The target is a DUF3887 domain-containing protein from Actinomycetes, possibly a single domain of it: MSRQAAFQRFGKPIDPRTGELMNTTPLSDGAELARSVIDDLVAGRWQLVSARFDPTMRKNLSDDALAAAWAQIAATSGAFESHGDPVVTRAADVTITNTPLSMEAGDYTARIAFRDDRTIAGLHILTEPTP

The starting binder is an antibody Fv with a heavy and a light chain: VH: EVQLVQSGAEVKKPGSSVKVSCKASGGSFSHYPISWVRQAPGQGLEWMGVIIPIFGDPDYAQKFQGRVTITADESTSTAYMELSSLRSEDTAVYYCARRDMDDELSGLAYWGQGTLVTVSS VL: NFMLTQPHSVSESPGKTVTISCTRSSGFGVVLIPQWYQQRPGSAPTTVIYRGNYRPSGVPDRFSGSIDSSSNSASLTISGLKTEDEADYYCQSDEDLSYRVVFGGGTKLTVL

A model of the two together, with the target as the first chain:
Amino acid sequence: MSRQAAFQRFGKPIDPRTGELMNTTPLSDGAELARSVIDDLVAGRWQLVSARFDPTMRKNLSDDALAAAWAQIAATSGAFESHGDPVVTRAADVTITNTPLSMEAGDYTARIAFRDDRTIAGLHILTEPTP
Amino acid sequence: EVQLVQSGAEVKKPGSSVKVSCKASGGSFSHYPISWVRQAPGQGLEWMGVIIPIFGDPDYAQKFQGRVTITADESTSTAYMELSSLRSEDTAVYYCARRDMDDELSGLAYWGQGTLVTVSS
Amino acid sequence: NFMLTQPHSVSESPGKTVTISCTRSSGFGVVLIPQWYQQRPGSAPTTVIYRGNYRPSGVPDRFSGSIDSSSNSASLTISGLKTEDEADYYCQSDEDLSYRVVFGGGTKLTVL
Repeated sequence: MSRQAAFQRFGKPIDPRTGELMNTTPLSDGAELARSVIDDLVAGRWQLVSARFDPTMRKNLSDDALAAAWAQIAATSGAFESHGDPVVTRAADVTITNTPLSMEAGDYTARIAFRDDRTIAGLHILTEPTP
Repeated sequence: EVQLVQSGAEVKKPGSSVKVSCKASGGSFSHYPISWVRQAPGQGLEWMGVIIPIFGDPDYAQKFQGRVTITADESTSTAYMELSSLRSEDTAVYYCARRDMDDELSGLAYWGQGTLVTVSS
Repeated sequence: NFMLTQPHSVSESPGKTVTISCTRSSGFGVVLIPQWYQQRPGSAPTTVIYRGNYRPSGVPDRFSGSIDSSSNSASLTISGLKTEDEADYYCQSDEDLSYRVVFGGGTKLTVL
């Protein structure tokens, strides 16, 4: 498959499925969005987290399920201590943020995907591999 | 459209290692998780681990910790799974599988064709 | 950290209905919303139900999923059974907010 087809307009990539210009820039406020979601999550404000979900996420991840998932992480690794700075990048049609989380007994990465309308398309808390 | 093409069947002796490749085409490679799943003859599906290629930090099932290494090469859009210290019970079909680009919550949407690894003396 | 339990085998006659259960081992208030995969001999698995009760394009509407939120369980139902439905069926779910995958043990469906 030729890379030439991906650069047909204004020097920007073209989505080969649709022929439309690909948005290659992450949301300018992606880091702030990620911090806000993480602050609500660690404070147990499940309703504020889920209010930002896109429709698919809302159907599949209830407030109760979100609370239970966080409780399992806390049971495994202790209390939340701090988070680092989000690393923000663009992936296809979403802005991906990866933010280090420090718990009393473990390190995680919060991976949050945002659509261009700033709704959450994905929310994952990944274990960090031991070096 | 996303396609995953795996390397060919292998016959290995006990104690050796095998490295299976999974070449992705038809979509983004670097940003989506790729899992490895095996299936011994007559048995069920067994998850081995996952990698997000751009992140580079794999997550392994406890059973395989210490014996499995999962890597990815963004320049070739290829993921690899290497299993060491092979035993006869490692005889299985090994699959790579990837989530949907647009709906990660739909589970493992794309599967490679499978790679048979036979461990025999 | 949990297990998914399925019956080892089920059988039923063509034209009839079969239900395959998937039960998550105990977890505090977690609703099981699984994927279901069909696997024919010699082939990779393919999705027949995702997110508990959605069908991918191309999957016949005689395949349906259900979720029992009160009992940590979910089911795949195949009505109007055809001989081509003879396959292994797996339920699958992710561990909490992670990409770690848990499969059920699989169910062999025989259509007699």

Residues are numbered sequentially along each chain, and binder residues are marked heavy or light. The site spans helices and strands of the target. On the helical side, heavy L105 lies against target M57 and N60, and light R51 hydrogen-bonds to target T56. On the strand side, heavy H31 and I52 meet target R111, while light Y99 rests on target H124 and L126. Light L97 sits where the two sides join. All structures and effects on binding here are computed rather than measured, with each verdict resting on how a structure prediction model rates the interface.

## Valine at light 97

What happens when light L97V shortens a hydrophobic side chain in CDR-L3? The edit is predicted to impair binding severely. In the starting design, our reference, the leucine nestles among target L61, L66, A69, H124 and I125, and its backbone hydrogen-bonds to that of I125. The variant cannot be placed reliably, so we can only infer that valine is too short for this hollow. Leucine stays.

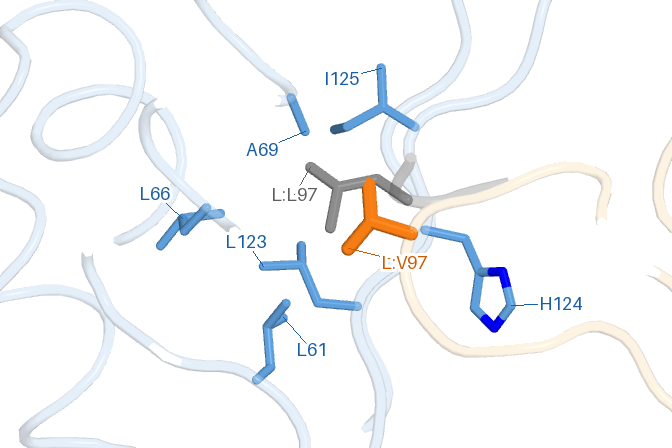
Light L97V, with the old side chain in gray, the new one in orange and target residues, including L61, L66, A69 and I125, in blue. Only one of the repeated predictions is pictured each time, with dashes for its possible hydrogen bonds; only those that persist from model to model count as bonds in the text.

## Isoleucine at light 97

How does light L97I fare, with leucine's size but a different shape? It is inferior by the score, and the reference stands. No dependable pose shows what becomes of the leucine's contacts. Isoleucine, like valine, branches next to the backbone, which may hinder its reach toward target L66 and A69.

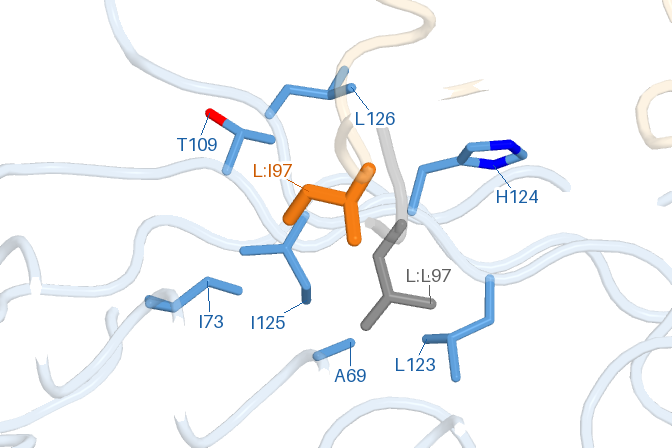
Light L97I, laid onto the reference pose near target A69, I73, L123 and I125.

## Asparagine at heavy 31

What does heavy H31N do by trading a ring for a small amide in CDR-H1? It is predicted to boost binding greatly. Histidine leans on target T89 and A91. Asparagine keeps the A91 contact and a backbone hydrogen bond to target R111, and now hydrogen-bonds to T89. An amide probably suits that threonine's hydroxyl better. This variant becomes the reference.

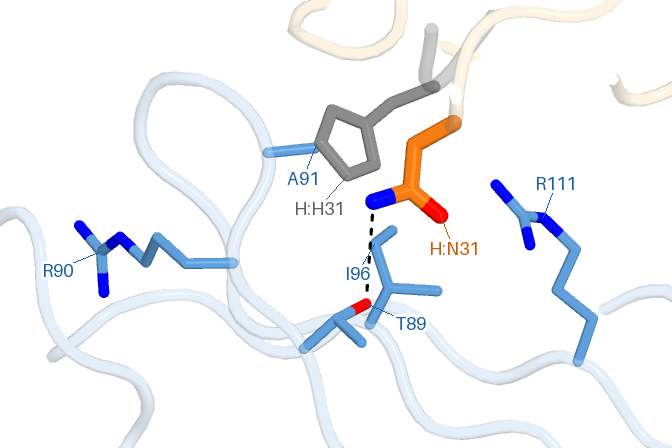
Heavy H31N beside target T89, A91, I96 and R111.

## Phenylalanine at heavy 57

And if heavy D57F replaces an acid in CDR-H2 with an aromatic ring? Binding is predicted to improve. The aspartate touches target P129 but lies near the like charge of target E128. Phenylalanine rests against both in a shifted pose. Relief of repulsion and added packing are plausible reasons, and the edit is carried forward.

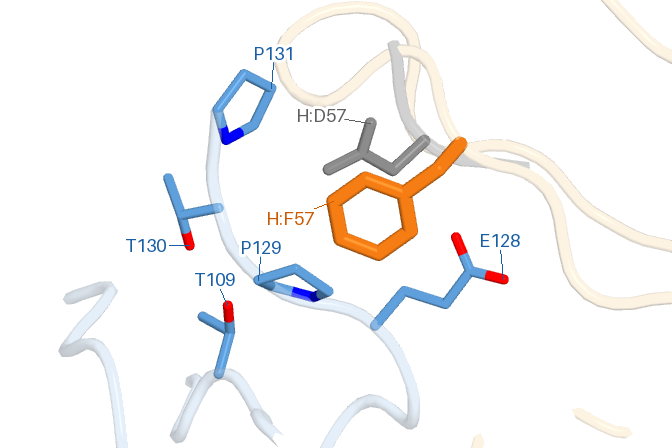
Heavy D57F with target T109, E128 and P129.

## Serine at light 33

Does it matter if light I33S makes a CDR-L1 side chain small and polar? The edit is predicted to be tolerated, with little change either way. Isoleucine lies against target K59 and N60, whereas serine only grazes N60. The pose moves and heavy F57 loses contact with target E128, so these contacts seem to count for little. The reference keeps isoleucine.

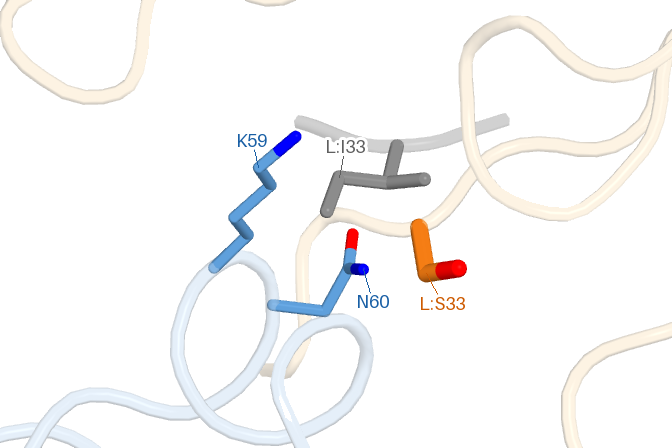
Light I33S next to target K59 and N60.

## Tryptophan at heavy 32

What comes of a larger ring in CDR-H1, through heavy Y32W? It is predicted to diminish binding. Tyrosine only brushes target A91 and A92. Tryptophan settles on A91, the pose shifts, and heavy E104 gains a salt bridge to target R111. These apparent gains do not explain the result, and the edit is dropped.

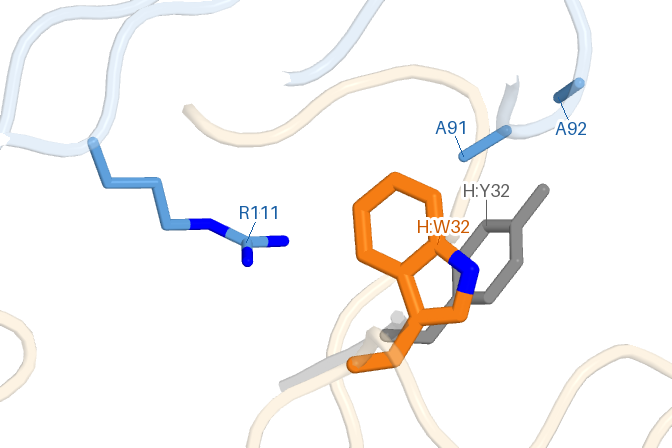
Heavy Y32W near target A91, A92 and R111.

## Alanine at heavy 32

What if heavy Y32A removes the ring altogether? This variant is superior by the score. Alanine gives up the tyrosine's faint contacts and makes no lasting ones, but the binder resettles and heavy D102 gains a hydrogen bond to the backbone of target D93. Taken with the tryptophan result, this suggests that bulk here hinders the seating of neighboring loops. Alanine joins the reference.

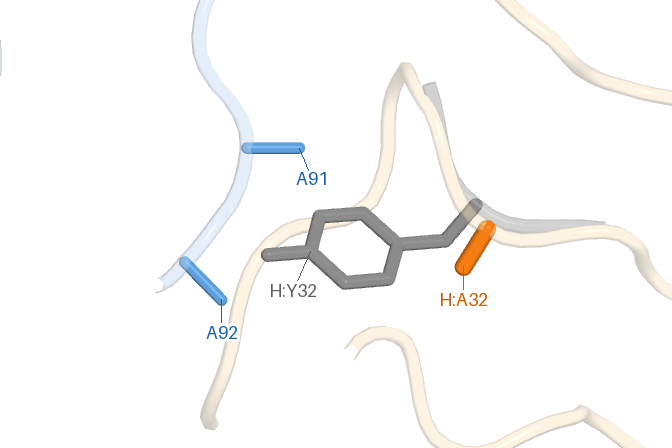
Heavy Y32A alongside target A91 and A92.

## Phenylalanine at heavy 104

How does CDR-H3 respond when heavy E104F swaps a charge for a ring? The edit is predicted to be highly damaging. Glutamate only skims target R111 and H124, and the variant has no trustworthy pose, so the contacts explain little. The acid may complement the arginine's charge at a distance or help shape its own loop. It is retained.

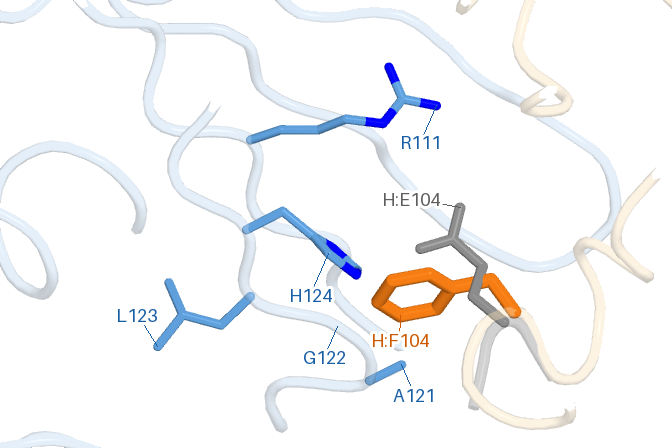
Heavy E104F, laid onto the reference pose by target R111, G122, L123 and H124.

## Arginine at light 29

What follows when light G29R puts a long, positive side chain into CDR-L1? Predicted binding is essentially unchanged. Glycine has a glancing contact with target D64, and arginine an equally faint one with target A68. The position appears too peripheral for the charge to find a partner, and glycine stays.

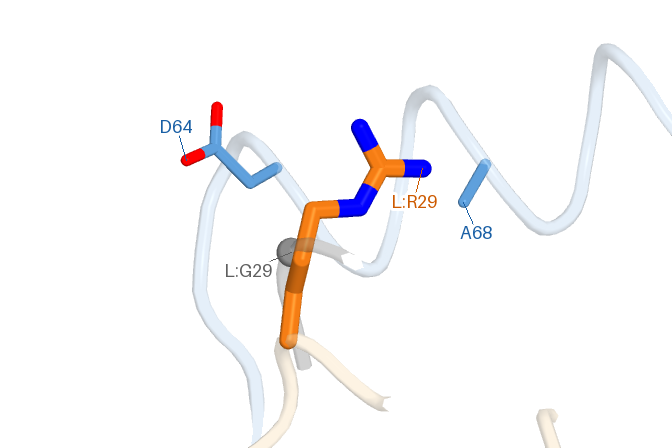
Light G29R with target D64 and A68.

## Phenylalanine at light 97

What would you expect from light L97F, which enlarges the CDR-L3 leucine? It is far inferior by the score. The ring keeps target L66, A69 and I125, along with the backbone hydrogen bond, and reaches I73 and L123. However, it loses target L61 and the pose moves. The hollow may admit a ring only by displacing the binder. Together with valine and isoleucine, this points to a need for leucine's particular shape, which the reference keeps.

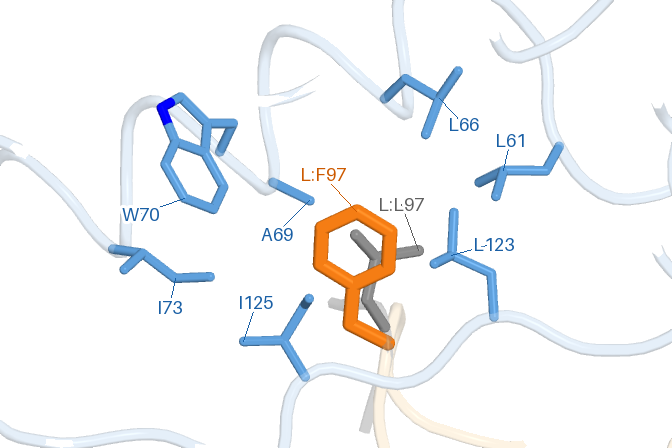
Light L97F among target L61, L66, A69, I73, L123 and I125.

## Methionine at heavy 104

How does a flexible, uncharged side chain fare, in heavy E104M? Binding is predicted to diminish sharply. The glutamate's slight contacts with target R111 and H124 give way to a slight one with V94, the binder shifts, and light R51 loses its hydrogen bond to target T56. Since both hydrophobic replacements fare badly, charge or polarity probably matters here. Glutamate remains.

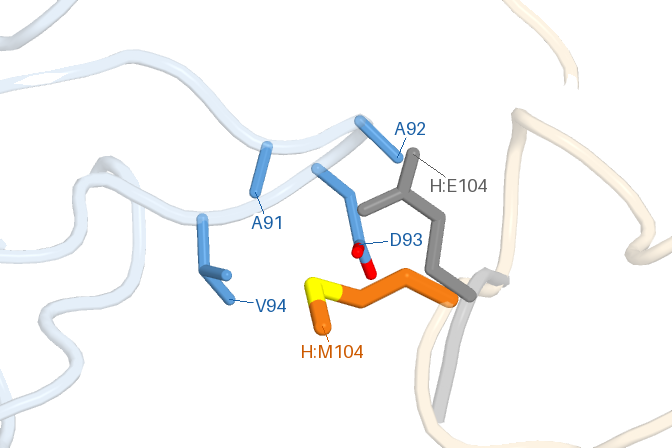
Heavy E104M, with the reference binder laid onto the new pose near target A91, A92, D93 and V94.

## Lysine at heavy 55

What does heavy F55K bring by placing a positive charge in CDR-H2? It is predicted to impair binding greatly and is set aside. In the reference, phenylalanine lies on target T109, while the lysine variant yields no reliable arrangement. Losing the flat packing surface may be responsible, as may bringing a like charge toward target R111.

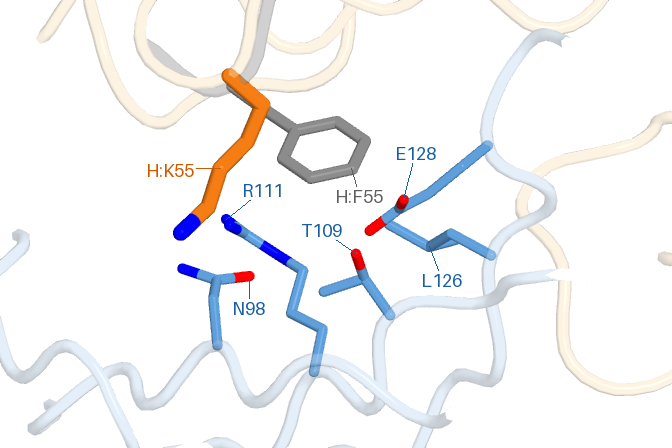
Heavy F55K, laid onto the reference pose beside target N98, T109, R111 and L126.

## Heavy 32 and 104 together

What happens when heavy A32Y restores the tyrosine in company with heavy E104F? The pair is predicted to be severely damaging, leaving the reference as it is. Beforehand, alanine has no stable contact and glutamate just reaches target R111 and H124. Afterward, the complex is too uncertain to read. Each of the incoming residues is disfavored in an earlier comparison, and tyrosine evidently offers the phenylalanine no rescue.

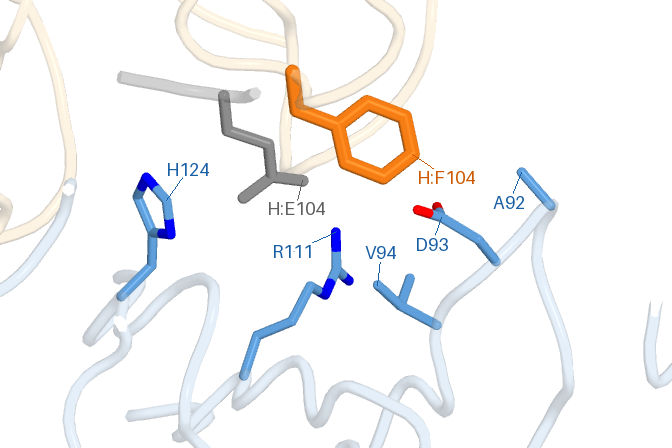
Heavy E104F near target D93, V94, R111 and H124.

## Aspartate at heavy 52

What is the effect of heavy I52D, which turns a hydrophobic CDR-H2 residue into an acid? By the score, the variant is far inferior. Isoleucine lies against target R111, and aspartate keeps that contact while adding a salt bridge. Yet the pose shifts: the heavy N31 backbone and light Y99 lose their hydrogen bonds to R111, and heavy D102 loses its bond to target D93. The new charge pair seems to come at the expense of the surrounding network, so isoleucine stays.

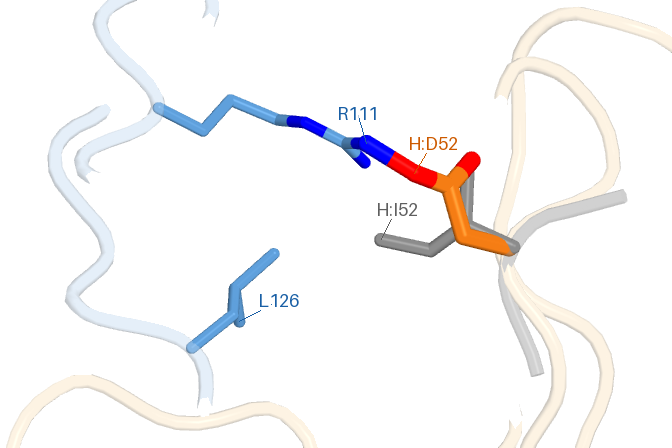
Heavy I52D with target R111 and L126.

## Glutamine at heavy 52

And heavy I52Q, which is polar but neutral? This edit is also predicted to diminish binding steeply, and it is not kept. No credible pose shows whether glutamine preserves the contact with target R111. Both results suggest that this position needs a nonpolar surface against the arginine's long side chain.

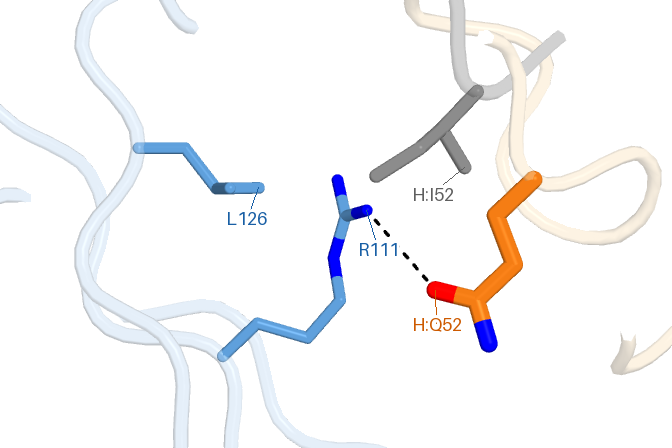
Heavy I52Q beside target R111 and L126.

## Heavy 55 and light 98 together

What if heavy F55Y adds a hydroxyl in CDR-H2 while light S98T adds a methyl in CDR-L3? Together they are predicted to be advantageous. Tyrosine keeps the ring's contact with target T109 and extends to L126. Threonine brushes target H124, as serine does, and also I125. Elsewhere, heavy N31 gains packing against target I96, and heavy I52 against target L126. A snugger fit over the strands is a likely reason, though neither edit can be credited alone. Both are carried forward.

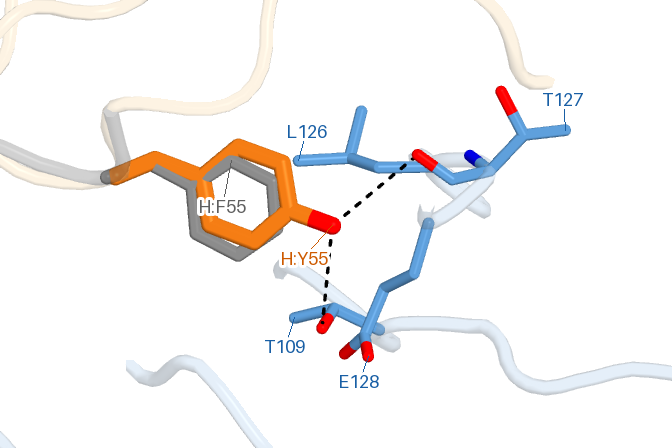
Heavy F55Y near target T109, L126, T127 and E128.

## What the target asks of a binder

The best design overall carries heavy H31N, Y32A, F55Y and D57F with light S98T, and is far superior to the start by the score: VH: EVQLVQSGAEVKKPGSSVKVSCKASGGSFSNAPISWVRQAPGQGLEWMGVIIPIYGFPDYAQKFQGRVTITADESTSTAYMELSSLRSEDTAVYYCARRDMDDELSGLAYWGQGTLVTVSS VL: NFMLTQPHSVSESPGKTVTISCTRSSGFGVVLIPQWYQQRPGSAPTTVIYRGNYRPSGVPDRFSGSIDSSSNSASLTISGLKTEDEADYYCQSDEDLTYRVVFGGGTKLTVL

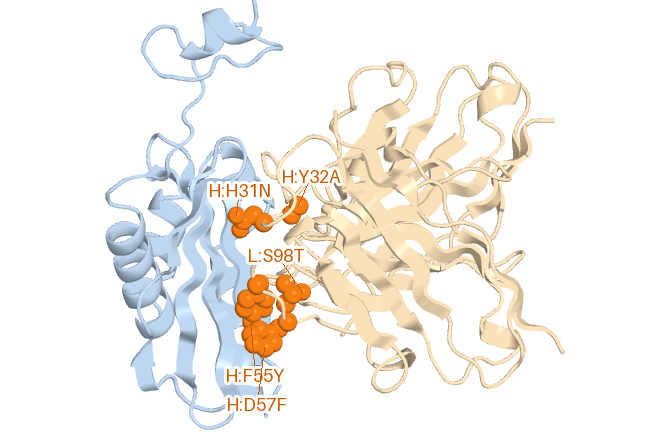
The whole final complex, with the target in pale blue, the binder in pale orange and the side chains that differ from the start as orange spheres.

Between the helices and strands, the predictions favor leucine at light 97. In the confidently modelled final interface, it fits against target L66, A69, L123 and I125 and pairs its backbone with that of I125. Being hydrophobic is not enough, since shorter, differently branched and aromatic replacements all rank lower.

Over the strands, they favor hydrogen bonds and packing arranged around target R111. A small amide at heavy 31 bonds to target T89 and R111, light Y99 bonds to R111 and H124, and a nonpolar residue at heavy 52 covers R111 and L126. An aromatic ring at heavy 55 suits target T109, and another at heavy 57 suits target P129. Heavy 32 is best kept small, and heavy 104 is best left as glutamate despite its sparse contacts. On the helical side, heavy L105 covers target T56, M57 and N60, though no variant tests it, while light 29 and 33 each tolerate the edit tried.

The predictions argue against polar residues at heavy 52, even one that forms a salt bridge. They also disfavor lysine at heavy 55, an acid at heavy 57 beside target E128, bulk at heavy 32 and hydrophobic side chains at heavy 104.